The target is an anticodon-binding domain-containing protein from Actinomycetes.

Target sequence: MQLAVLPVSEEQGEAAEKLMRRALEHGVRVEVLGAGHGTLGARIRAARLVPYQAVIGEREAADGGDLAAVRLRDGRRPGAVPAAELVGRIADQVAARGTALWEGV

Starting binder: NTMEDLKPYLTPEEQKQFEASAPETLREAKEAGMSDEEIRNYVISEGFDFVALLSPEADLEDIYNHVKRYVDELIAQ

Here is the predicted structure of the unmutated complex.
Amino acid sequence: MQLAVLPVSEEQGEAAEKLMRRALEHGVRVEVLGAGHGTLGARIRAARLVPYQAVIGEREAADGGDLAAVRLRDGRRPGAVPAAELVGRIADQVAARGTALWEGV
Amino acid sequence: NTMEDLKPYLTPEEQKQFEASAPETLREAKEAGMSDEEIRNYVISEGFDFVALLSPEADLEDIYNHVKRYVDELIAQ
Repeated sequence: MQLAVLPVSEEQGEAAEKLMRRALEHGVRVEVLGAGHGTLGARIRAARLVPYQAVIGEREAADGGDLAAVRLRDGRRPGAVPAAELVGRIADQVAARGTALWEGV
Repeated sequence: NTMEDLKPYLTPEEQKQFEASAPETLREAKEAGMSDEEIRNYVISEGFDFVALLSPEADLEDIYNHVKRYVDELIAQ
């Protein structure tokens, strides 16, 4: 799995599913760890070894903003990123057949 | 209380999740048989990771110090 999507509460479930669907369309292995999988802290811990985590809270989903708060496995936190940009960057890394995380260029 | 120091970094939803998550992390560390020092460091580390993820532009040292205070107060309860 390359991407874990974590809605903060069930209210962001639709936004999380939308991000998952976009990732699947680009050949990215993705899973949504919804509110039913435990507290946000527990879900973050469960996804700690996944290369990319995308947390979607009230701010990220507001007015269809389609953003996600991103954490890379190496500890970098690029902040709120448009879902299309996140998926595109992950897909580019997958196509390069690398295990390298998001490169800062 | 020490949650007040963390409120600027988290939305109300995120605050609720942090307040639910931190005691759970503490309970799990105790059940795993960690030493007191290991428990404290683990809960601080997980709390820091939580807040820093959701407030990535914030001062990391400030987050760390406030999380440390929150965890020390939580443990003392």

All structures and binding outcomes here are computational predictions, and none has been measured.

The first mutant is L60E, in the binder's helix 4, where the leucine has no steady contact with the target. With this swap, predicted recognition of the target stays about the same. The new glutamate forms a salt bridge with target R77, but a surface ion pair may gain little over contact with water. The starting design remains the baseline, the best design so far and the one each mutant is built on and compared with.

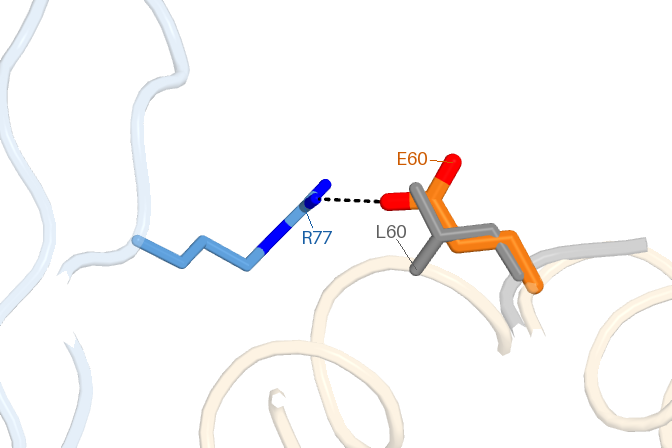
L60E beside target R77, with the old side chain in gray, the new one in orange and the target in blue. Each close-up shows one of several predicted models, with close polar atoms joined by dashes; the text follows the consensus of the predictions, so the two can differ.

S55A changes a binder loop serine that makes no lasting contact with the target. Relative to the baseline, predicted binding deteriorates, so the serine stays. Alanine makes no steady contact either, which leaves the loss unexplained by the interface.

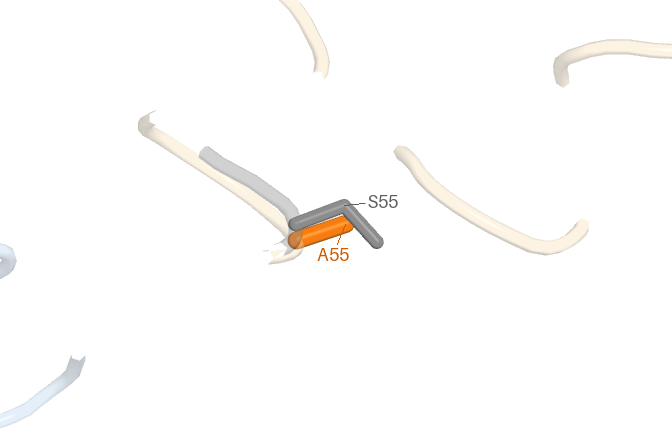
S55A, with no target residue near enough to be drawn.

L53I alters a helix 3 leucine that rests against target I44, V55 and R71. The computed effect on binding is favorable, and this mutant becomes the baseline. Isoleucine keeps those partners and also reaches target R77. It is similarly hydrophobic but branches closer to the backbone, a shape that may fit this patch better.

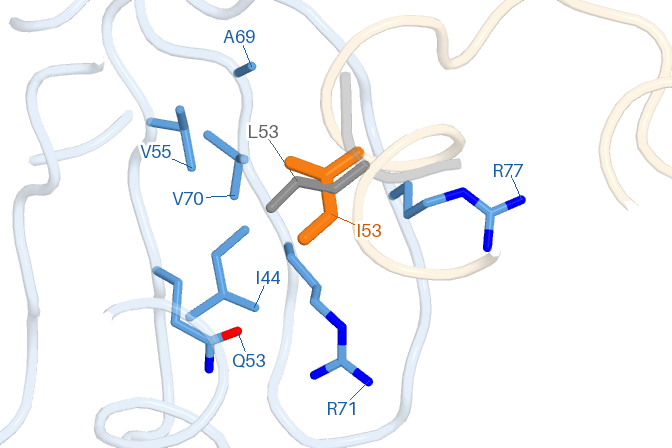
L53I among target I44, V55, A69, V70, R71 and R77.

M34K replaces a binder loop methionine that has no regular partner on the target. With lysine there, recognition is expected to continue essentially unaltered, and the swap is not kept. The lysine finds no partner either, which probably explains why its charge matters so little.

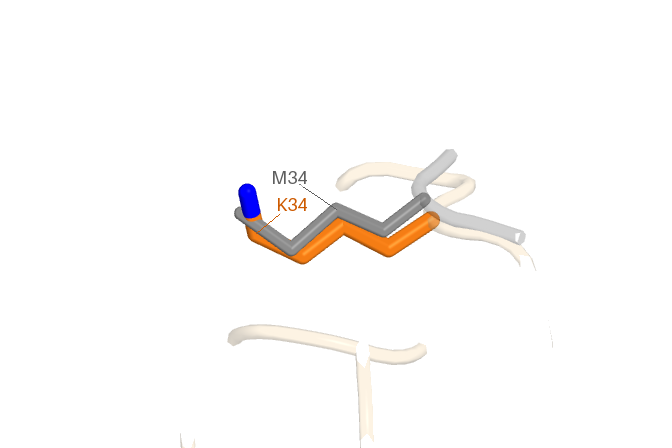
M34K, with no target residue close enough to show.

I53D puts aspartate in place of the binder isoleucine lying against target I44, V55, R71 and R77. Modelled binding deteriorates sharply, and I53 stays. The mutant cannot be placed on the target with confidence. Despite the nearby arginines, burying a carboxylate against isoleucine and valine probably costs too much in lost hydration and packing.

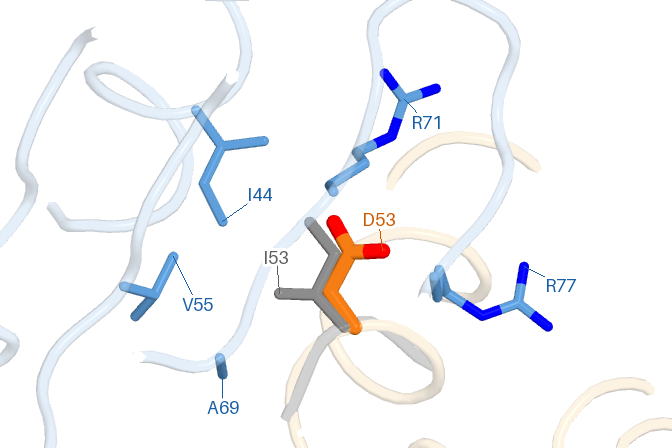
I53D laid onto the baseline's pose, with target I44, V55, A69, R71 and R77.

S21N enlarges a helix 2 serine that hydrogen-bonds to target T39 and the backbone of target G41. The prediction for binding is strongly unfavorable, and the swap is dropped. No reliable bound arrangement emerges. The helix runs close to the target's main chain here, so there may be room for a hydroxyl but not for an amide.

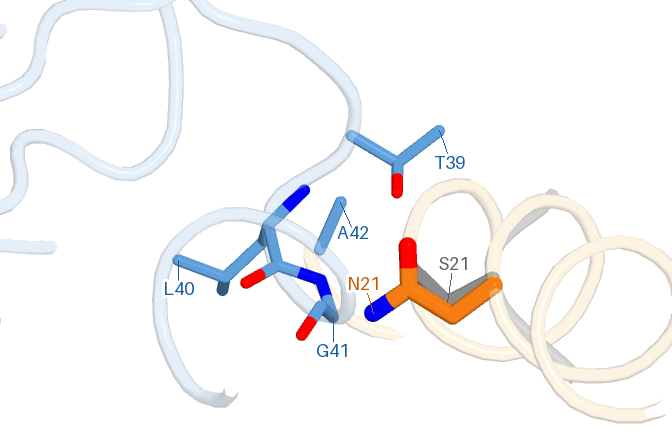
S21N laid onto the baseline's pose, with target T39, L40, G41 and A42.

L54S changes the leucine at the end of helix 3, which touches target V55 and makes a backbone hydrogen bond with target R59. Should serine take its place, recognition is predicted to fall steeply, so L54 is retained. The complex no longer has a convincing geometry. Serine could still make a backbone bond, which points to lost hydrophobic bulk as the likelier cause.

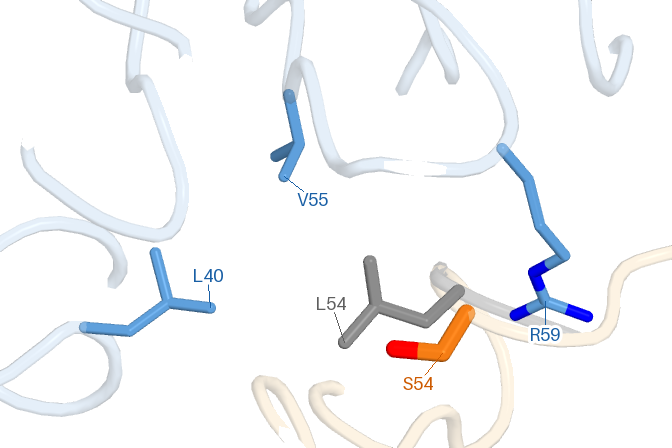
L54S laid onto the baseline's pose, with target L40, V55 and R59.

E24A/E46K/P56A spans helix 2, helix 3 and the following loop. Binder E24 hydrogen-bonds to target T39 and pairs with R45, binder E46 lies along target R45 and pairs with R48, and binder P56 touches target G79. Against the baseline, predicted binding is far weaker, and none of the swaps is kept. The binder's placement becomes uncertain. A lysine facing arginines is a plausible cause, but its effect cannot be separated from the other changes.

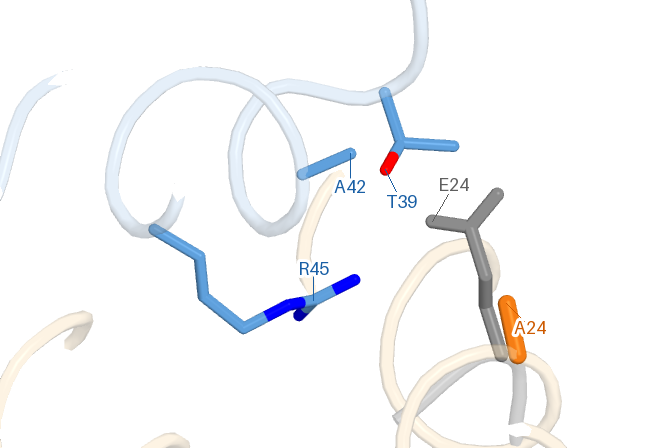
E24A laid onto the baseline's pose, with target T39, A42 and R45.

E46D shortens the helix 3 glutamate that lies along target R45 and forms a salt bridge with R48. The computed call is strongly unfavorable, and glutamate stays. Aspartate pairs with target R45 but loses R48, while binder D49 stops packing against target R71 and binder I53 leaves target I44. Since the charge is unchanged, reach appears to matter here.

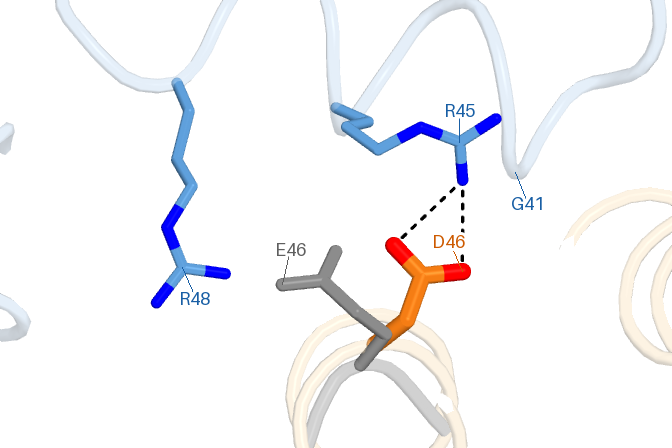
E46D with target G41, R45 and R48.

E14I replaces a helix 2 glutamate that touches target V8 and pairs with R59, while sitting near the like charge of target E60. With isoleucine, recognition is expected to deteriorate greatly, and the swap is set aside. No dependable complex is predicted. Losing the salt bridge probably outweighs any relief from repulsion.

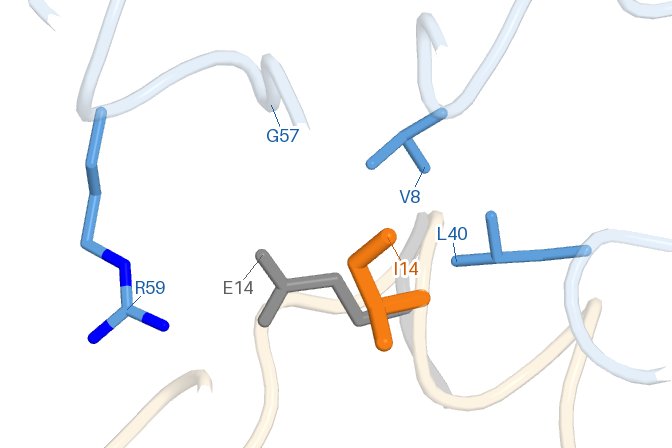
E14I laid onto the baseline's pose, with target V8, L40, G57 and R59.

D49E lengthens a helix 3 aspartate that, in the current baseline, forms salt bridges with target R48 and R71 and leans on R71. Predicted binding improves, and D49E joins L53I in the baseline. Glutamate bridges target R71 and R77, while binder I53 trades target I44 for V70. The extra methylene may let the carboxylate meet the arginines at a better distance and angle.

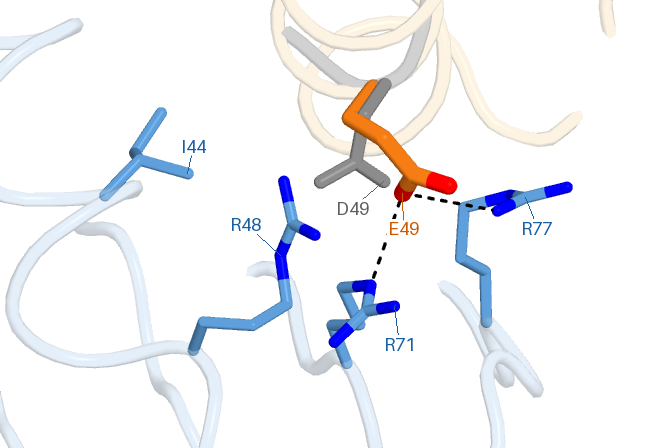
D49E with target I44, R48, R71 and R77.

I53M exchanges the binder isoleucine, now nestled against target V55, A69, V70 and R71, for a longer, unbranched side chain. The modelled effect on binding is strongly unfavorable, so isoleucine remains. Methionine touches target I44, Q53, V55 and R71, and binder E24 gains packing against target T39. Contact with target A69 and V70 is gone, suggesting that shape matters as well as hydrophobicity. Methionine's flexibility may also be costly to restrain.

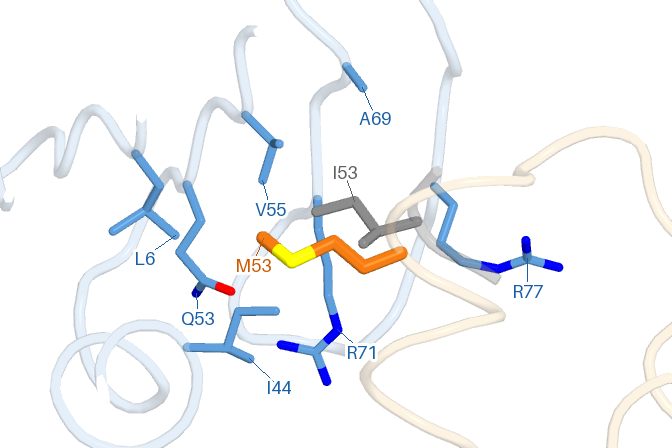
I53M among target I44, Q53, V55, A69, R71 and R77.

E13Q/E24D/Y42F combines two swaps in helix 2 with one in helix 3. Binder E13 touches target V8 and S9, hydrogen-bonds to S9 and Q12, and lies near the negative charge of target E58. Binder E24 bonds to target T39 and R45, while binder Y42 only grazes R45. With these swaps, recognition is predicted to improve, and all three enter the baseline.

Q13 keeps the old contacts and adds a hydrogen bond to target E11 and a backbone hydrogen bond with E58. D24 holds target T39 but gives up R45, which now packs against binder F42 and pairs with binder E46. The links from binder S21 to target T39 and from binder E49 to target R77 are lost. Removing a charge beside acidic residues and improving the packing around R45 could both help, but no single swap can be credited.

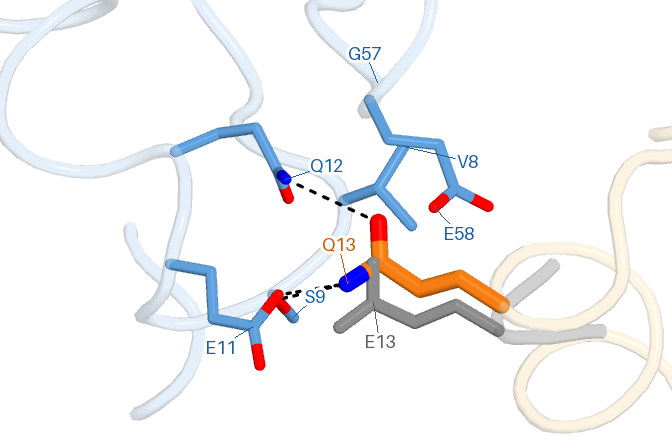
E13Q with target V8, S9, E11, Q12 and E58.

F50V/I53M/H66D changes binder F50, which covers target L40, G41 and I44, binder I53, which touches target V55 and R71, and a helix 4 histidine with no steady partner. Relative to the baseline, computed binding drops sharply, and the mutant is discarded. Valine reaches only target I44, methionine adds target I44 and Q53, and aspartate stays unengaged. Some contacts form elsewhere, but binder Q17, D24 and T25 lose hydrogen bonds. I53M has already fared poorly alone, and losing the aromatic ring may add to the damage.

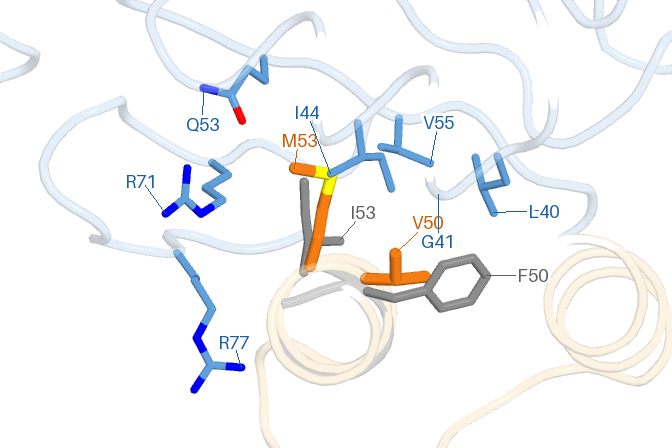
I53M and F50V with target L40, G41, I44, Q53, V55 and R71.

Q13S/E38Q/I53M shortens the binder glutamine bonded to target S9, E11, Q12 and E58, neutralizes a helix 3 glutamate with no lasting contact, and replaces the isoleucine against target V55 and R71. The predicted effect is unfavorable, and the baseline stands. Serine bonds only to target E58, Q38 finds no partner, and methionine again meets target I44, Q53, V55 and R71. Its earlier showing makes methionine a suspect, though this mutant does not isolate it.

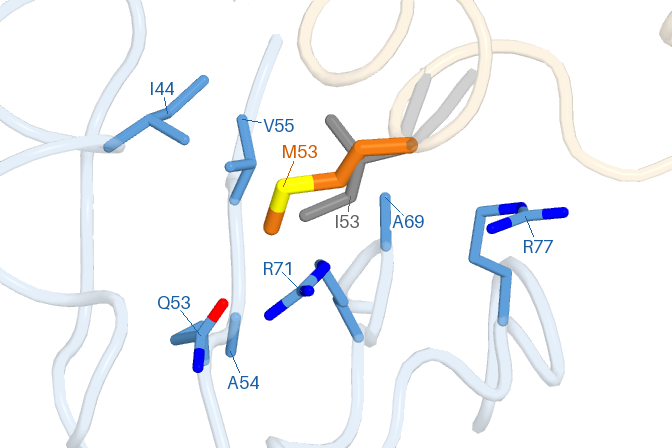
I53M with target I44, Q53, A54, V55, R71 and R77.

P12D/Q13M/D24N lies wholly in helix 2. Binder P12 brushes target E58, Q13 holds the polar network around target S9, and D24 hydrogen-bonds to target T39. Should all three change, recognition is expected to deteriorate severely, so none is adopted. No trustworthy binding mode is found. Methionine cannot reproduce the amide's hydrogen bonds, D12 may repel target E58, and N24 removes a charge near target R45, but their shares of the loss are unknown.

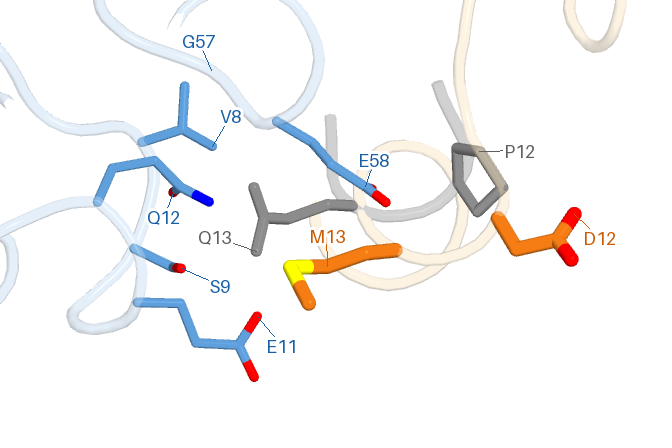
Q13M and P12D with target V8, S9, E11, Q12 and E58.

Q13S, now alone, trims the binder glutamine that touches target V8 and bonds to S9, E11, Q12 and E58. Predicted binding persists about unchanged, and the baseline keeps Q13. Serine makes just a hydrogen bond to target E58, so the wider network appears dispensable. This also suggests that the loss with Q13S/E38Q/I53M comes from its other swaps, most plausibly I53M.

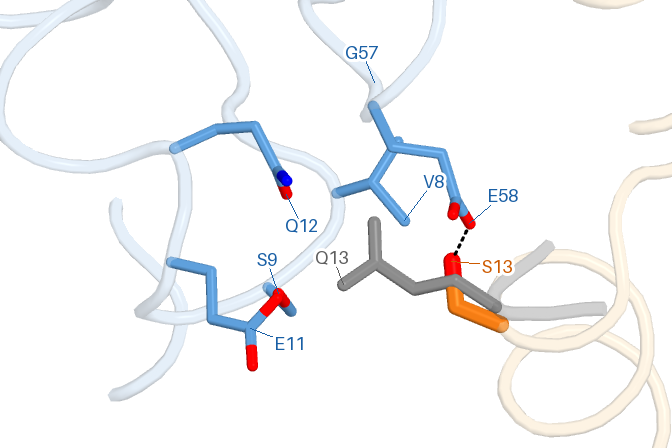
Q13S with target V8, S9, E11, Q12 and E58.

E46T replaces the helix 3 glutamate that now rests on target R45 and forms salt bridges with both R45 and R48. The computed call on binding is unfavorable, and E46 stays. Threonine touches target G41 and hydrogen-bonds to R45, but makes neither salt bridge. Binder Q17 also loses its bond to the target L40 backbone, and binder E49 slips off target R48. As with aspartate, failing to reach R48 is a likely weakness.

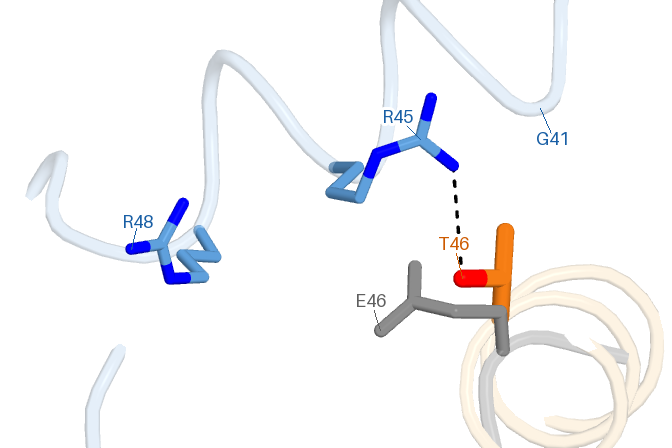
E46T with target G41, R45 and R48.

D24P/E46L/F50E changes the binder aspartate bonded to target T39, the glutamate paired with target R45 and R48, and the phenylalanine over target L40, G41 and I44. With these swaps, predicted recognition is far poorer, and the baseline is unchanged. The mutant has no well-defined position on the target. Proline may distort helix 2, leucine cannot form salt bridges, and glutamate brings charge to a nonpolar patch, so any of them could contribute.

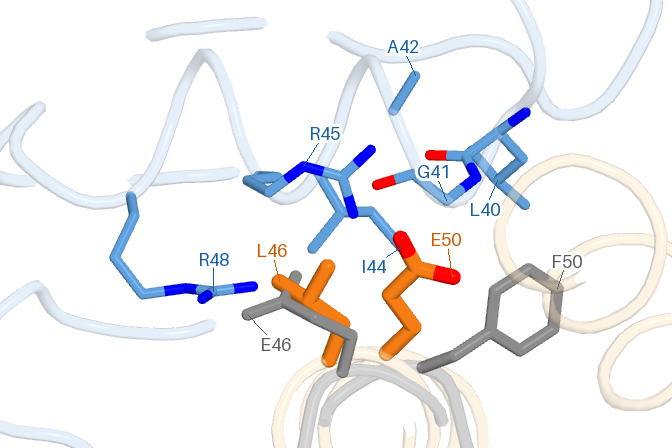
E46L and F50E laid onto the baseline's pose, with target L40, G41, I44, R45 and R48.

The best design overall carries E13Q/E24D/Y42F/D49E/L53I. It is predicted to bind far better than the starting design, and its interface is modelled with confidence.

Final binder: NTMEDLKPYLTPQEQKQFEASAPDTLREAKEAGMSDEEIRNFVISEGFEFVAILSPEADLEDIYNHVKRYVDELIAQ

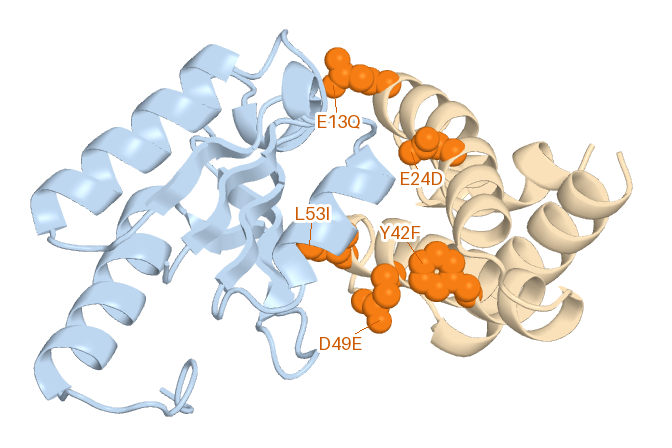
The whole final complex, with the target in pale blue, the binder in pale orange and the side chains that differ from the start as orange spheres.

The predictions favor a binder with a hydrophobic center on helix 3: F50 over target L40, G41 and I44, I53 against target V55 and R71, and L54 against target V55. At binder position 53, isoleucine does better than leucine and far better than methionine or aspartate. Beside this center, the target's arginines favor acidic side chains with reach, so glutamate is preferred to aspartate at binder position 46, facing R45 and R48, and at 49, facing R71.

Along helix 2, the predictions favor E14 paired with target R59, a small serine at 21 against the target G41 backbone, and a neutral polar residue at 13, where glutamine and serine do about equally well. Binder D24 and F42 are supported only in combination with Q13. Binder Q17, T25 and E28 supply further polar contacts, though their importance is untested. The changes to avoid are charged or small polar residues in the hydrophobic center, shorter side chains at 46, added bulk at 21, loss of the acid at 14, and alanine in place of the loop serine at 55.